Our target is a YtkA-like domain-containing protein from Rhizocola hellebori, and the sequence we use may be just one domain of it. The site spans a set of strands, a short helical stretch and the neighboring loops, and it mixes charged side chains with hydrophobic ones.

Here is the target: MTRRLPVPLLLAGLMMLTACQAPPPVSLDEKTASYSVSLQLDGATLGQRTATIELSGPEPSQVVLSPAMRQMGMTGPEALATKVDEGRYEARGEFFSMLGGWEIAVRIDGPSGQEVATFDVEVVP

And here is the starting binder, an antibody Fv: VH: QVQLQQSGAELVRPGTSVKVSCKASGYDITYHAIEWIKQRPGQGLEWIGVINPYDDIINYNEKFRVKATLTADKSSSTAYMQLSSLTSDDSAVYFCARGNLKYWGQGTLVTVSA VL: DIVMTQAAPSVPVTPGESVSISCRSSKSLLEYEVNNRLFWFLQRPGQSPQVLIYRASTRASGVPDRFSGSGSGTAFTLRISRVEAEDVGVYYCMQDLELPLTFGSGTRLEIK

This is the structural model for those sequences.
């Protein structure tokens, strides 16, 4: 869980700029047996989102994001992450369909089998 | 910090109804679902159901679908559980919780007595 | 519904020693071949339940490393090393693979 909710600068603090500001990005870190996994979302909000996954570990053959809201018995669409640089993957999707606590399972198919990093994400307006 | 404060103990007669409240503070209640759990004296835990206060979507444990009614009031940051047609089997401590059971209220004792 | 079974209703322990508490599920709790949907809770006398372990083996924030979870599929173990007096209470397993969420019957930890 991250406290990445930056206070807008007063220079950009004209009410119009604050009202139009994009939601703050969310950055979370987890580990698996073979990987250090960093997940960054361009916002923990409804709508089309971009997730960036940075891996420190052996080259995987596939990385998939599987969002779920366990307490409601709901899942979001799975997204295949595309390699964009060494150890960096991106996925786009409408991961969240309601506000509240979600999990994102980052499933990593590595040389030693599948490993999963699970991130708890609080989705806000 | 995050706190779920439940209403006080209830002593009620069979055949009546009772409404237990769960007031959320330290966060916006619409950001998390509220779950309800029953614990009979000296016994284990039973999940009753969950309500999402943002859109009032509810999932009940089928065992409790007729017994319990879950509601939420966004303006007062309070979730409610009403238990109907009370019997002695309904005598229990009832908890509200959120965050996939990470934060719990203190519990509300309901005693059904003739 | 998934049935969660804790065969031992109580387990005695001497302070400073280790204890294991077992839980079985009627259905495999594996998701994605490695992700076991199993929780452990502690309910101390007069208190609300407190989560100790998520996803079979992940300790909740603030939980000492003397608590560890293991197991996979249908059989799980909570191990408590160097038991302290404050560990007394009832331990519950729970699954969140499917609704309704279901709990084991609980195992009471008792100091000898």
């Amino acid at each position: 869980m991250t406290r990445r909710l930056p206070v807008p600068l007063l220079l950009a603090g004209l009410m119009m700029l604050t009202a139009c500001q994009a939601p703050p990005p969310v950055s979370l870190d987890e580990k698996t047996a073979s990987y250090s996994v960093s997940l960054q979302l361009d916002g923990a909000t409804l709508g089309q989102r971009t997730a960036t996954i940075e891996l420190s570990g052996p080259e995987p053959s596939q990385v998939v994001l599987s969002p779920a809201m366990r307490q409601m018995g709901m899942t979001g669409p799975e997204a295949l992450a595309t390699k964009v640089d060494e150890g960096r993957y991106e996925a786009r999707g409408e991961f969240f369909s309601m506000l509240g606590g979600w999990e994102i399972a980052v499933r990593i198919d590595g040389p030693s089998g599948q490993e999963v990093a699970t991130f708890d994400v609080e989705v806000v307006p | 910090q995050v706190q779920l404060q439940q209403s006080g103990a209830e002593l009620v007669r069979p055949g009546t109804s009772v409404k237990v409240s769960c007031k959320a503070s330290g966060y916006d209640i619409t950001y998390h679902a509220i779950e309800w759990i029953k614990q009979r004296p000296g016994q284990g835990l039973e999940w009753i159901g969950v309500i999402n206060p943002y859109d009032d979507i509810i999932n009940y444990n089928e065992k409790f679908r007729v017994k319990a009614t879950l509601t939420a009031d966004k303006s007062s940051s309070t979730a409610y559980m009403q238990l109907s047609s009370l019997t002695s089997d309904d005598s229990a401590v009832y908890f509200c919780a959120r965050g996939n059971l990470k934060y719990w209220g203190q519990g509300t004792l309901v005693t059904v007595s003739a | 519904d998934i049935v969660m079974t804790q065969a031992a209703p109580s387990v005695p322990v001497t302070p400073g020693e280790s204890v294991s508490i077992s839980c079985r599920s009627s259905k495999s709790l594996l998701e994605y071949e490695v992700n076991n949907r199993l929780f452990w809770f502690l309910q101390r006398p007069g208190q609300s339940p407190q989560v100790l372990i998520y996803r079979a083996s992940t300790r909740a924030s603030g939980v000492p490393d003397r608590f560890s979870g293991s197991g996979s599929g249908t059989a799980f173990t909570l191990r408590i090393s160097r038991v302290e007096a404050e560990d007394v209470g009832v331990y519950y397993c729970m699954q969140d693979l499917e609704l309704p969420l279901t709990f084991g019957s609980g195992t009471r930890l008792e100091i000898k």

Everything I describe, structures and binding outcomes alike, is predicted by computation, and none of it comes from an experiment. Numbering runs sequentially along each chain, rather than by an antibody scheme. Binder residues carry the label VH or VL, and unlabeled residues belong to the target. Each trial mutates the best design so far, which I call the parent.

We begin with three mutations together, VH Y54N, VL Y32R and VL R37T, and predicted binding comes out weaker than for the parent. In CDR-H2, VH Tyr54 rests on Leu99, which asparagine hardly reaches. In CDR-L1, VL Tyr32 lies against Ser66, Ala105 and Arg107; arginine keeps Ser66 but turns toward Thr75 and a salt bridge with Glu78. Threonine at VL 37 still touches Arg70 but gives up a salt bridge to Glu103. A few new contacts form nearby, and we cannot divide the loss among the three mutations.

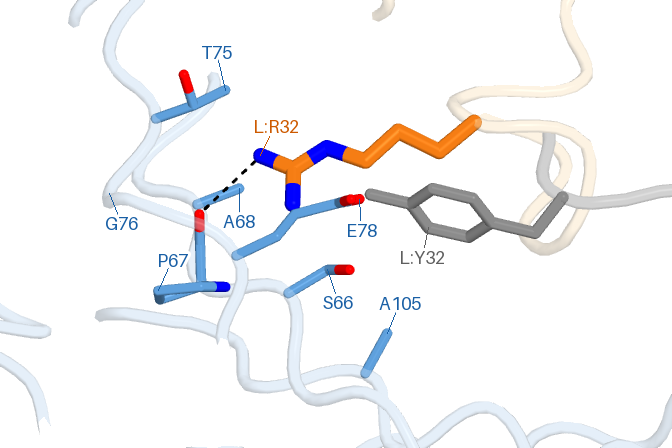
VL Y32R near Ser66, Thr75, Glu78 and Ala105, with the old side chain in gray, the new one in orange and target residues in blue. These views use one predicted model apiece and draw its polar contacts as dashes; the text counts only contacts that most of the models share.

Next is VH I57T, which may well bind as tightly as the parent, going by the prediction. This CDR-H2 isoleucine sits against Met72 and Met98, and so does threonine. Both side chains branch at the beta carbon, so the smaller, more polar one probably offers enough of the same surface. We keep the parent.

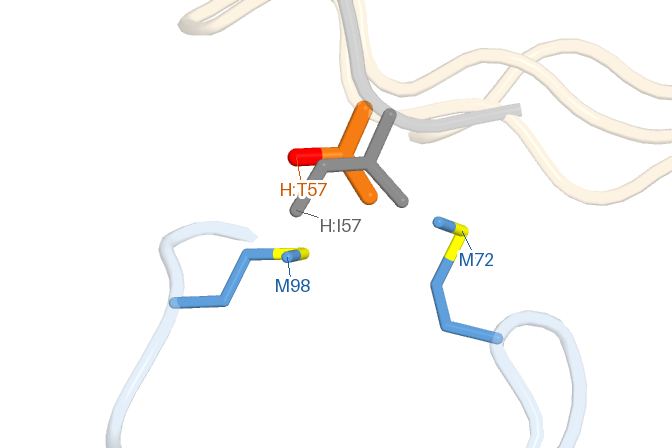
VH I57T beside Met72 and Met98.

The VL L97I variant, in CDR-L3, is modelled to engage the target about as strongly as the parent does. Leucine only grazes Arg70, and isoleucine makes no lasting contact, so there seems to be little at stake in this swap. Leucine stays.

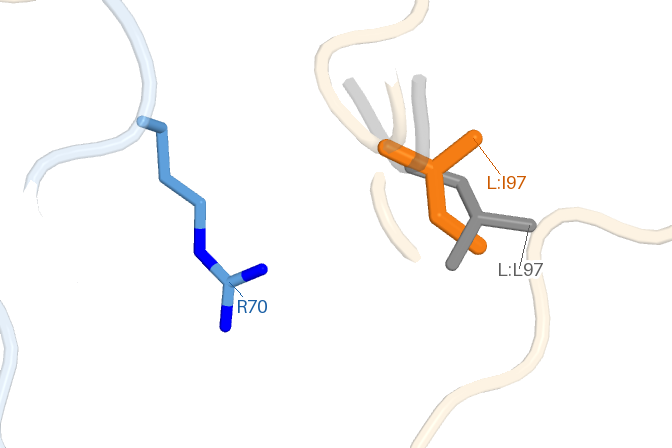
VL L97I and the target's Arg70.

Two residues along comes VL L99I, and predicted binding is essentially unchanged. Either isomer lies against Gly73. Glycine has no side chain to fit around, which may be why the branching matters little. The parent stands.

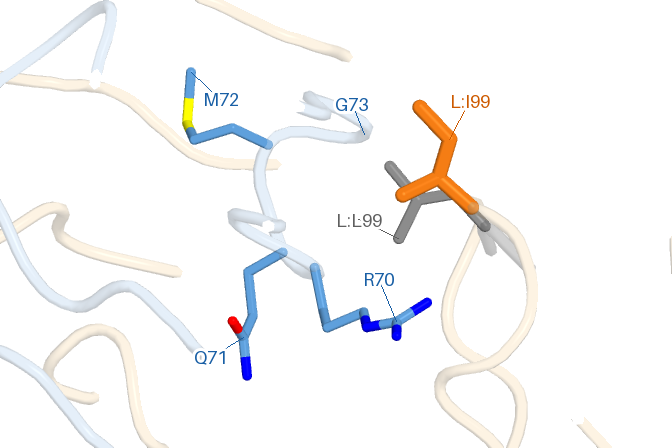
VL L99I with the target stretch from Arg70 to Gly73.

With VL Y32G, predicted affinity falls far below the parent's. The ring that covered Ser66, Ala105 and Arg107 is gone, and the complex no longer settles into a reliable arrangement, so I have no new contacts to describe. Presumably we lose a broad packing surface, and glycine may also make the loop more flexible.

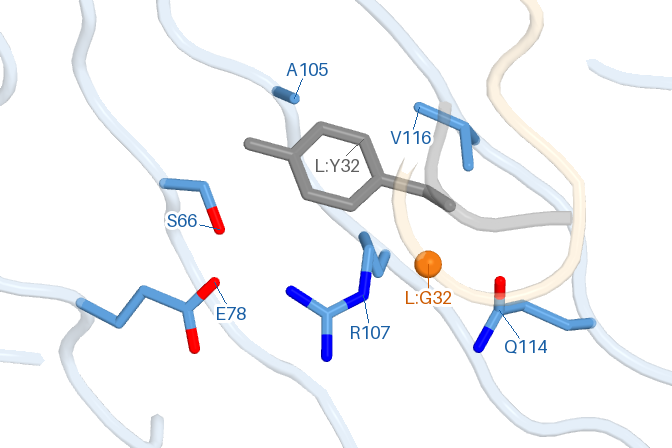
VL Y32G with Ser66, Ala105 and Arg107 among the surrounding target residues.

Now take VH Y31R, VL Y32H and VL L99I together. The prediction is a much looser binder, again with no trustworthy placement on the target. In the parent, VH Tyr31 of CDR-H1 lies against Val124 and Pro125 and makes a backbone-to-backbone hydrogen bond with Gly100. Arginine would bring charge to that nonpolar spot, while histidine at VL 32 offers a smaller, more polar ring. Since VL L99I is neutral alone, suspicion falls on the tyrosine replacements, but we cannot separate them.

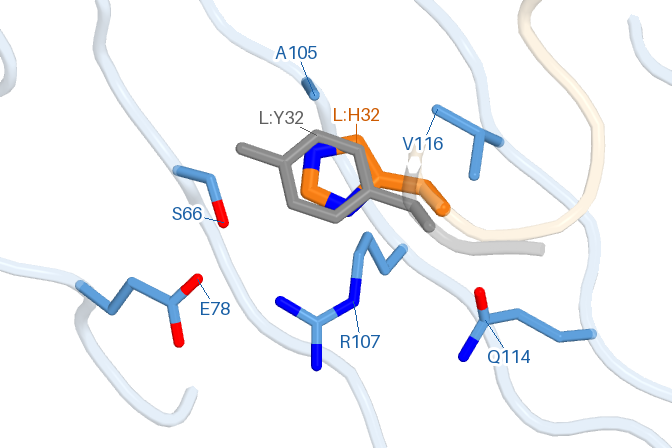
VL Y32H in the region of Ser66, Ala105 and Arg107.

When we combine VL Y32V, V34A and L99M, computed binding comes out weaker than for the parent. Valine at VL 32 loses the tyrosine's contacts and just brushes Gln114. Alanine at VL 34 still meets Val116, and methionine at VL 99 shifts from Gly73 to Met72. VL Glu33 also ends up near Glu78, an unfavorable pairing of negative charges. The missing ring is a plausible cause, though this trial does not isolate it.

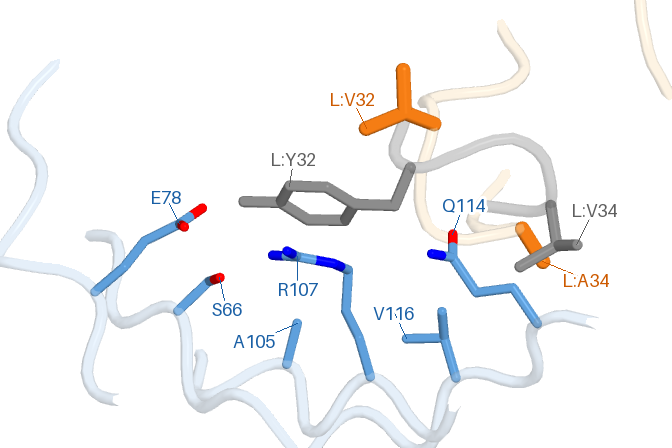
VL Y32V and V34A near Ala105, Arg107, Gln114 and Val116.

Taken alone, VL N35M in CDR-L1 is predicted to bind more tightly than the parent. Asparagine makes only glancing contact with Thr118, whereas methionine reaches lightly across Glu103, Val116 and Thr118. A longer, flexible, nonpolar side chain may cover these strands better, although such faint contacts explain the gain only in part. This variant becomes the parent.

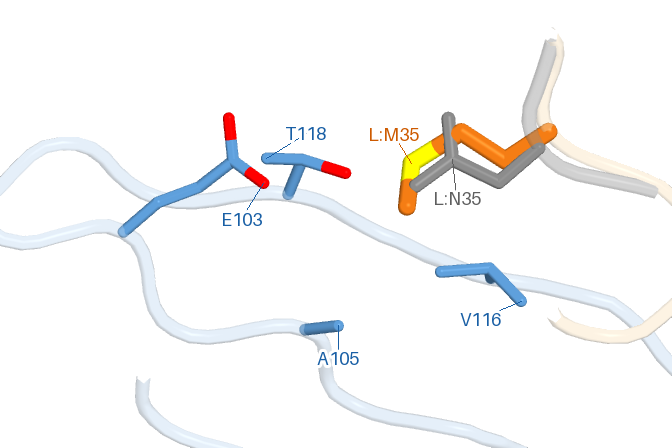
VL N35M alongside Glu103, Ala105, Val116 and Thr118.

The VH A33S variant, in CDR-H1, is expected to engage the target about as strongly as this new parent. Alanine sits against Met72, while serine only skims Gln71 and Met72. Meanwhile VH Asn52 gains a hydrogen bond to the backbone of Leu99. The small changes may offset each other, and we keep the parent.

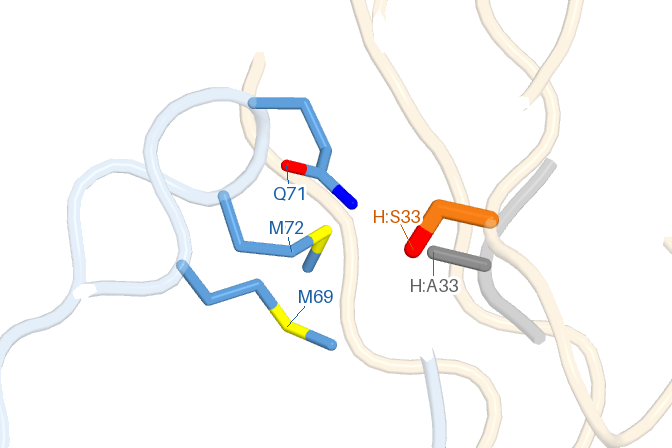
VH A33S near Met69, Gln71 and Met72.

Then VH A33S comes with VH I29F and VH N52Q, and predicted binding is improved. Neither residue at VH 29 holds a contact with the target, and VH Ser33 just grazes Gln71. In CDR-H2, VH Asn52 touched Met72 and Met98; the longer glutamine keeps Met98 and hydrogen-bonds to the backbone of Leu99. It is tempting to credit that bond, but asparagine made one in the previous trial without a gain. Phenylalanine might also help by supporting the loop from within. We carry all three forward without singling one out.

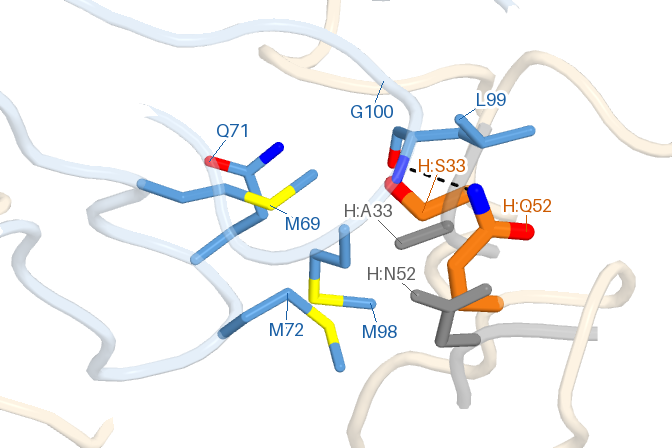
VH N52Q and A33S with Gln71, Met72, Met98 and Leu99.

For VH Y54S with VL D96M and VL L97R, predicted affinity is diminished. Serine still touches Leu99, though it has less surface to offer. In CDR-L3, methionine keeps the contact that VL Asp96 made with Arg70 but lacks its negative charge, and the new VL Arg97 puts a positive charge close by. VL Glu33 also approaches Asp109. These like charges could outweigh the contacts VH Tyr31 gains with Gly101 and Glu122, but no single cause is established.

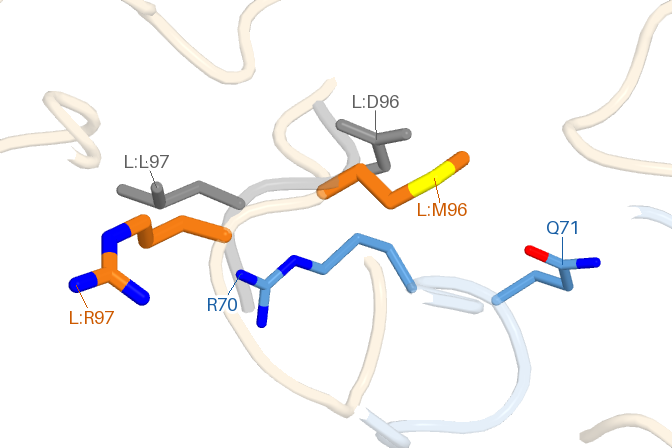
VL D96M and L97R next to Arg70 and Gln71.

With VH Y54F, the modelled binder is likely on par with the parent. Phenylalanine rests on Leu99 just as tyrosine does, which suggests that the hydroxyl adds little against this hydrophobic partner. Tyrosine stays.

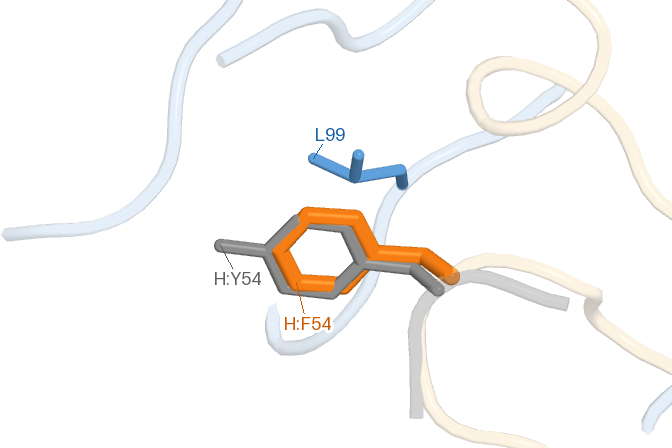
VH Y54F beside the target's Leu99.

With VH V50L, also in CDR-H2, predicted binding comes out about equal to the parent's. Both residues contact Gln71 and Met72, but the neighbors adjust. VH Asn59 gains contact with Met72 and a hydrogen bond to the Gln71 backbone, and VL Asp96 trades packing against Arg70 for a backbone hydrogen bond. VH Tyr31 loses its bond to Gly100. The exchanges seem to balance, and we keep valine.

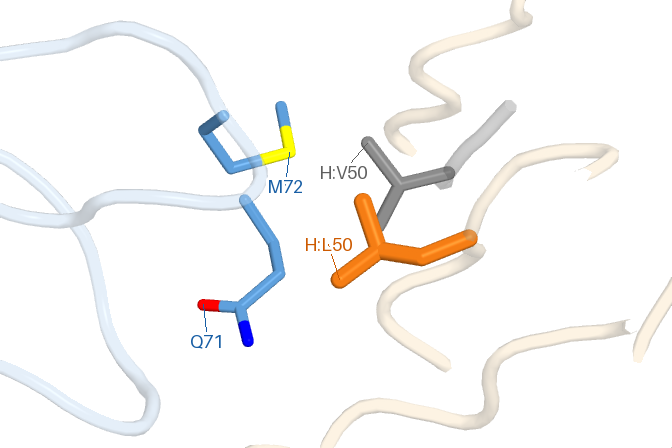
VH V50L with Gln71 and Met72.

Now we see VL Y32R by itself, and the prediction is that it binds less tightly than the parent. Arginine again forms a salt bridge with Glu78, but the packing against Ser66, Ala105 and Arg107 disappears. An exposed salt bridge competes with water, and apparently cannot replace what the ring provides. That reading fits the glycine, histidine and valine variants too.

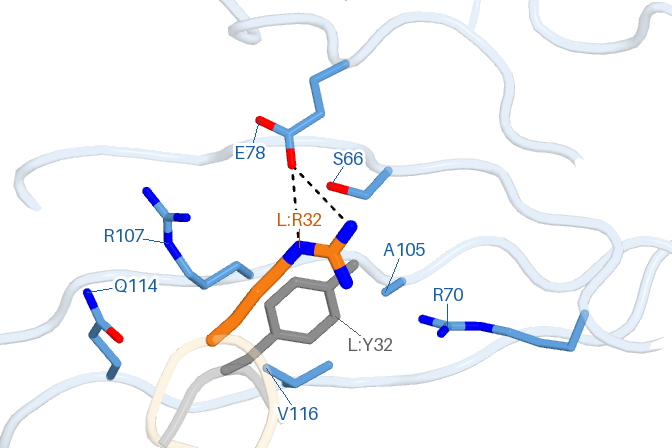
VL Y32R with Ser66, Glu78, Ala105 and Arg107.

The VL R37P variant is computed to engage the target more strongly than the parent does. VL Arg37 forms a salt bridge with Glu103, but also presses its positive charge against Arg70. Proline keeps the contact with Arg70 and drops both charge interactions. In CDR-H3, VH Asn100 gains a backbone hydrogen bond to Gln71, and VH Leu101 packs against that same residue. VL Arg55 exchanges a hydrogen bond to Thr118 for a salt bridge with Asp120, a pairing the starting design also has.

Relief of repulsion is a reasonable explanation, perhaps helped by proline's rigidity. Threonine also removed this charge, but it came with VL Y32R, which could have masked a benefit. The proline variant becomes the parent.

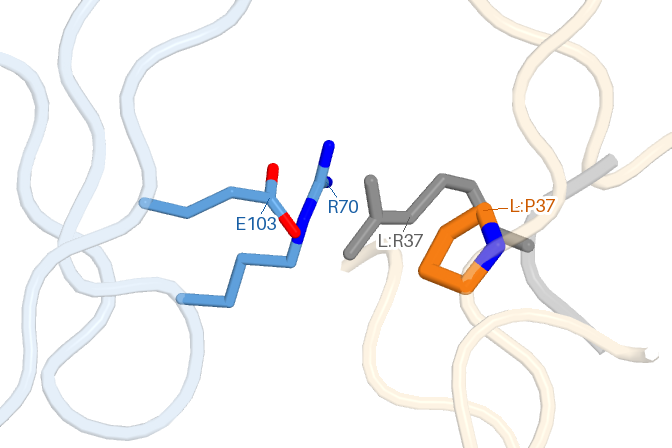
VL R37P with Arg70 and Glu103.

Next comes VL R55K, in CDR-L2, and predicted binding is severely impaired. Arginine bridges Glu103 and Asp120 and lies against Thr118. Lysine keeps both salt bridges, packs against Glu103 and hydrogen-bonds to Thr118, so the contacts do not explain the drop. Arginine's broad, flat guanidinium group may span two carboxylates better than lysine's compact amine, but that is conjecture.

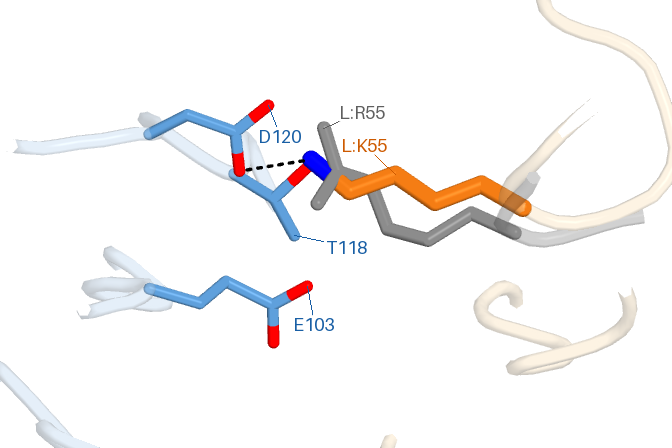
VL R55K among Glu103, Thr118 and Asp120.

For VL D96E, predicted affinity is greatly diminished relative to the parent. Aspartate touches Arg70 and Gln71 and hydrogen-bonds to the latter, while glutamate keeps only Arg70. VH Glu35, VH Asn100 and VH Leu101 lose their hold on Gln71 as well. The charge is the same, so the extra methylene probably disturbs the close fit of both chains around that glutamine. We keep aspartate.

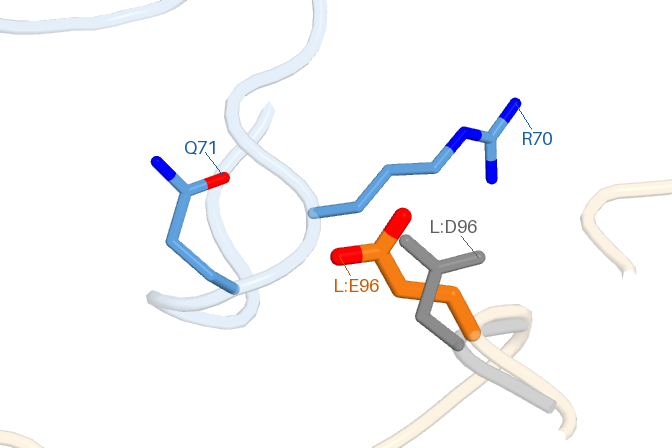
VL D96E beside Arg70 and Gln71.

That leaves the parent established by VL R37P as our best design. It carries VH I29F, A33S and N52Q, together with VL N35M and R37P. Its modelled interface is confident, and it is predicted to bind far better than the starting design.

Here is its sequence: VH: QVQLQQSGAELVRPGTSVKVSCKASGYDFTYHSIEWIKQRPGQGLEWIGVIQPYDDIINYNEKFRVKATLTADKSSSTAYMQLSSLTSDDSAVYFCARGNLKYWGQGTLVTVSA VL: DIVMTQAAPSVPVTPGESVSISCRSSKSLLEYEVMNPLFWFLQRPGQSPQVLIYRASTRASGVPDRFSGSGSGTAFTLRISRVEAEDVGVYYCMQDLELPLTFGSGTRLEIK

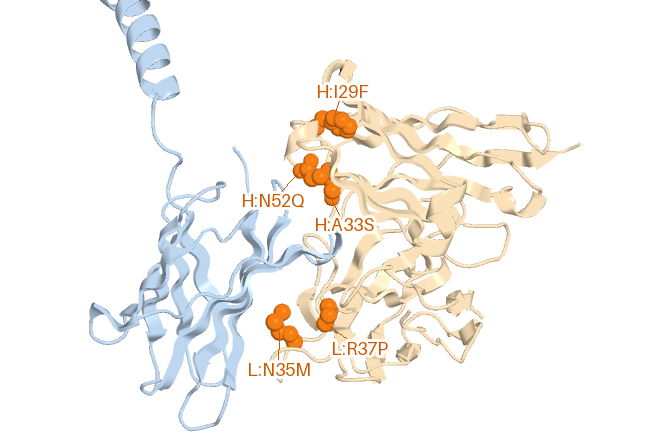
The whole final complex, with the target in pale blue, the binder in pale orange and the side chains that differ from the start as orange spheres.

So what does this target want from a binder? On the strands, the predictions favor tyrosine at VL 32 to cover Ser66, Ala105 and Arg107, methionine at VL 35 beside Val116, and arginine at VL 55 to meet Glu103 and Asp120. At the helix, they favor uncharged proline at VL 37 against Arg70, which pairs with VL Glu31, and the short aspartate at VL 96, which joins CDR-H3 in surrounding Gln71.

Along the loops, the favored design keeps VH Tyr31 against Val124 and Pro125 and VH His32 bonded to Glu122, and includes VH Gln52 at the backbone of Leu99, though none of these is tested alone. There is some freedom nearby: VH 54 takes either tyrosine or phenylalanine, and VH 50, VH 57 and VL 99 accept modest substitutions.

The predictions argue against trading the VL 32 ring for a small or charged side chain, and probably against crowding Arg70 with positive charge. They also warn against assuming that the same charge will do the same job, since lysine at VL 55 and glutamate at VL 96 both cost a great deal of predicted affinity.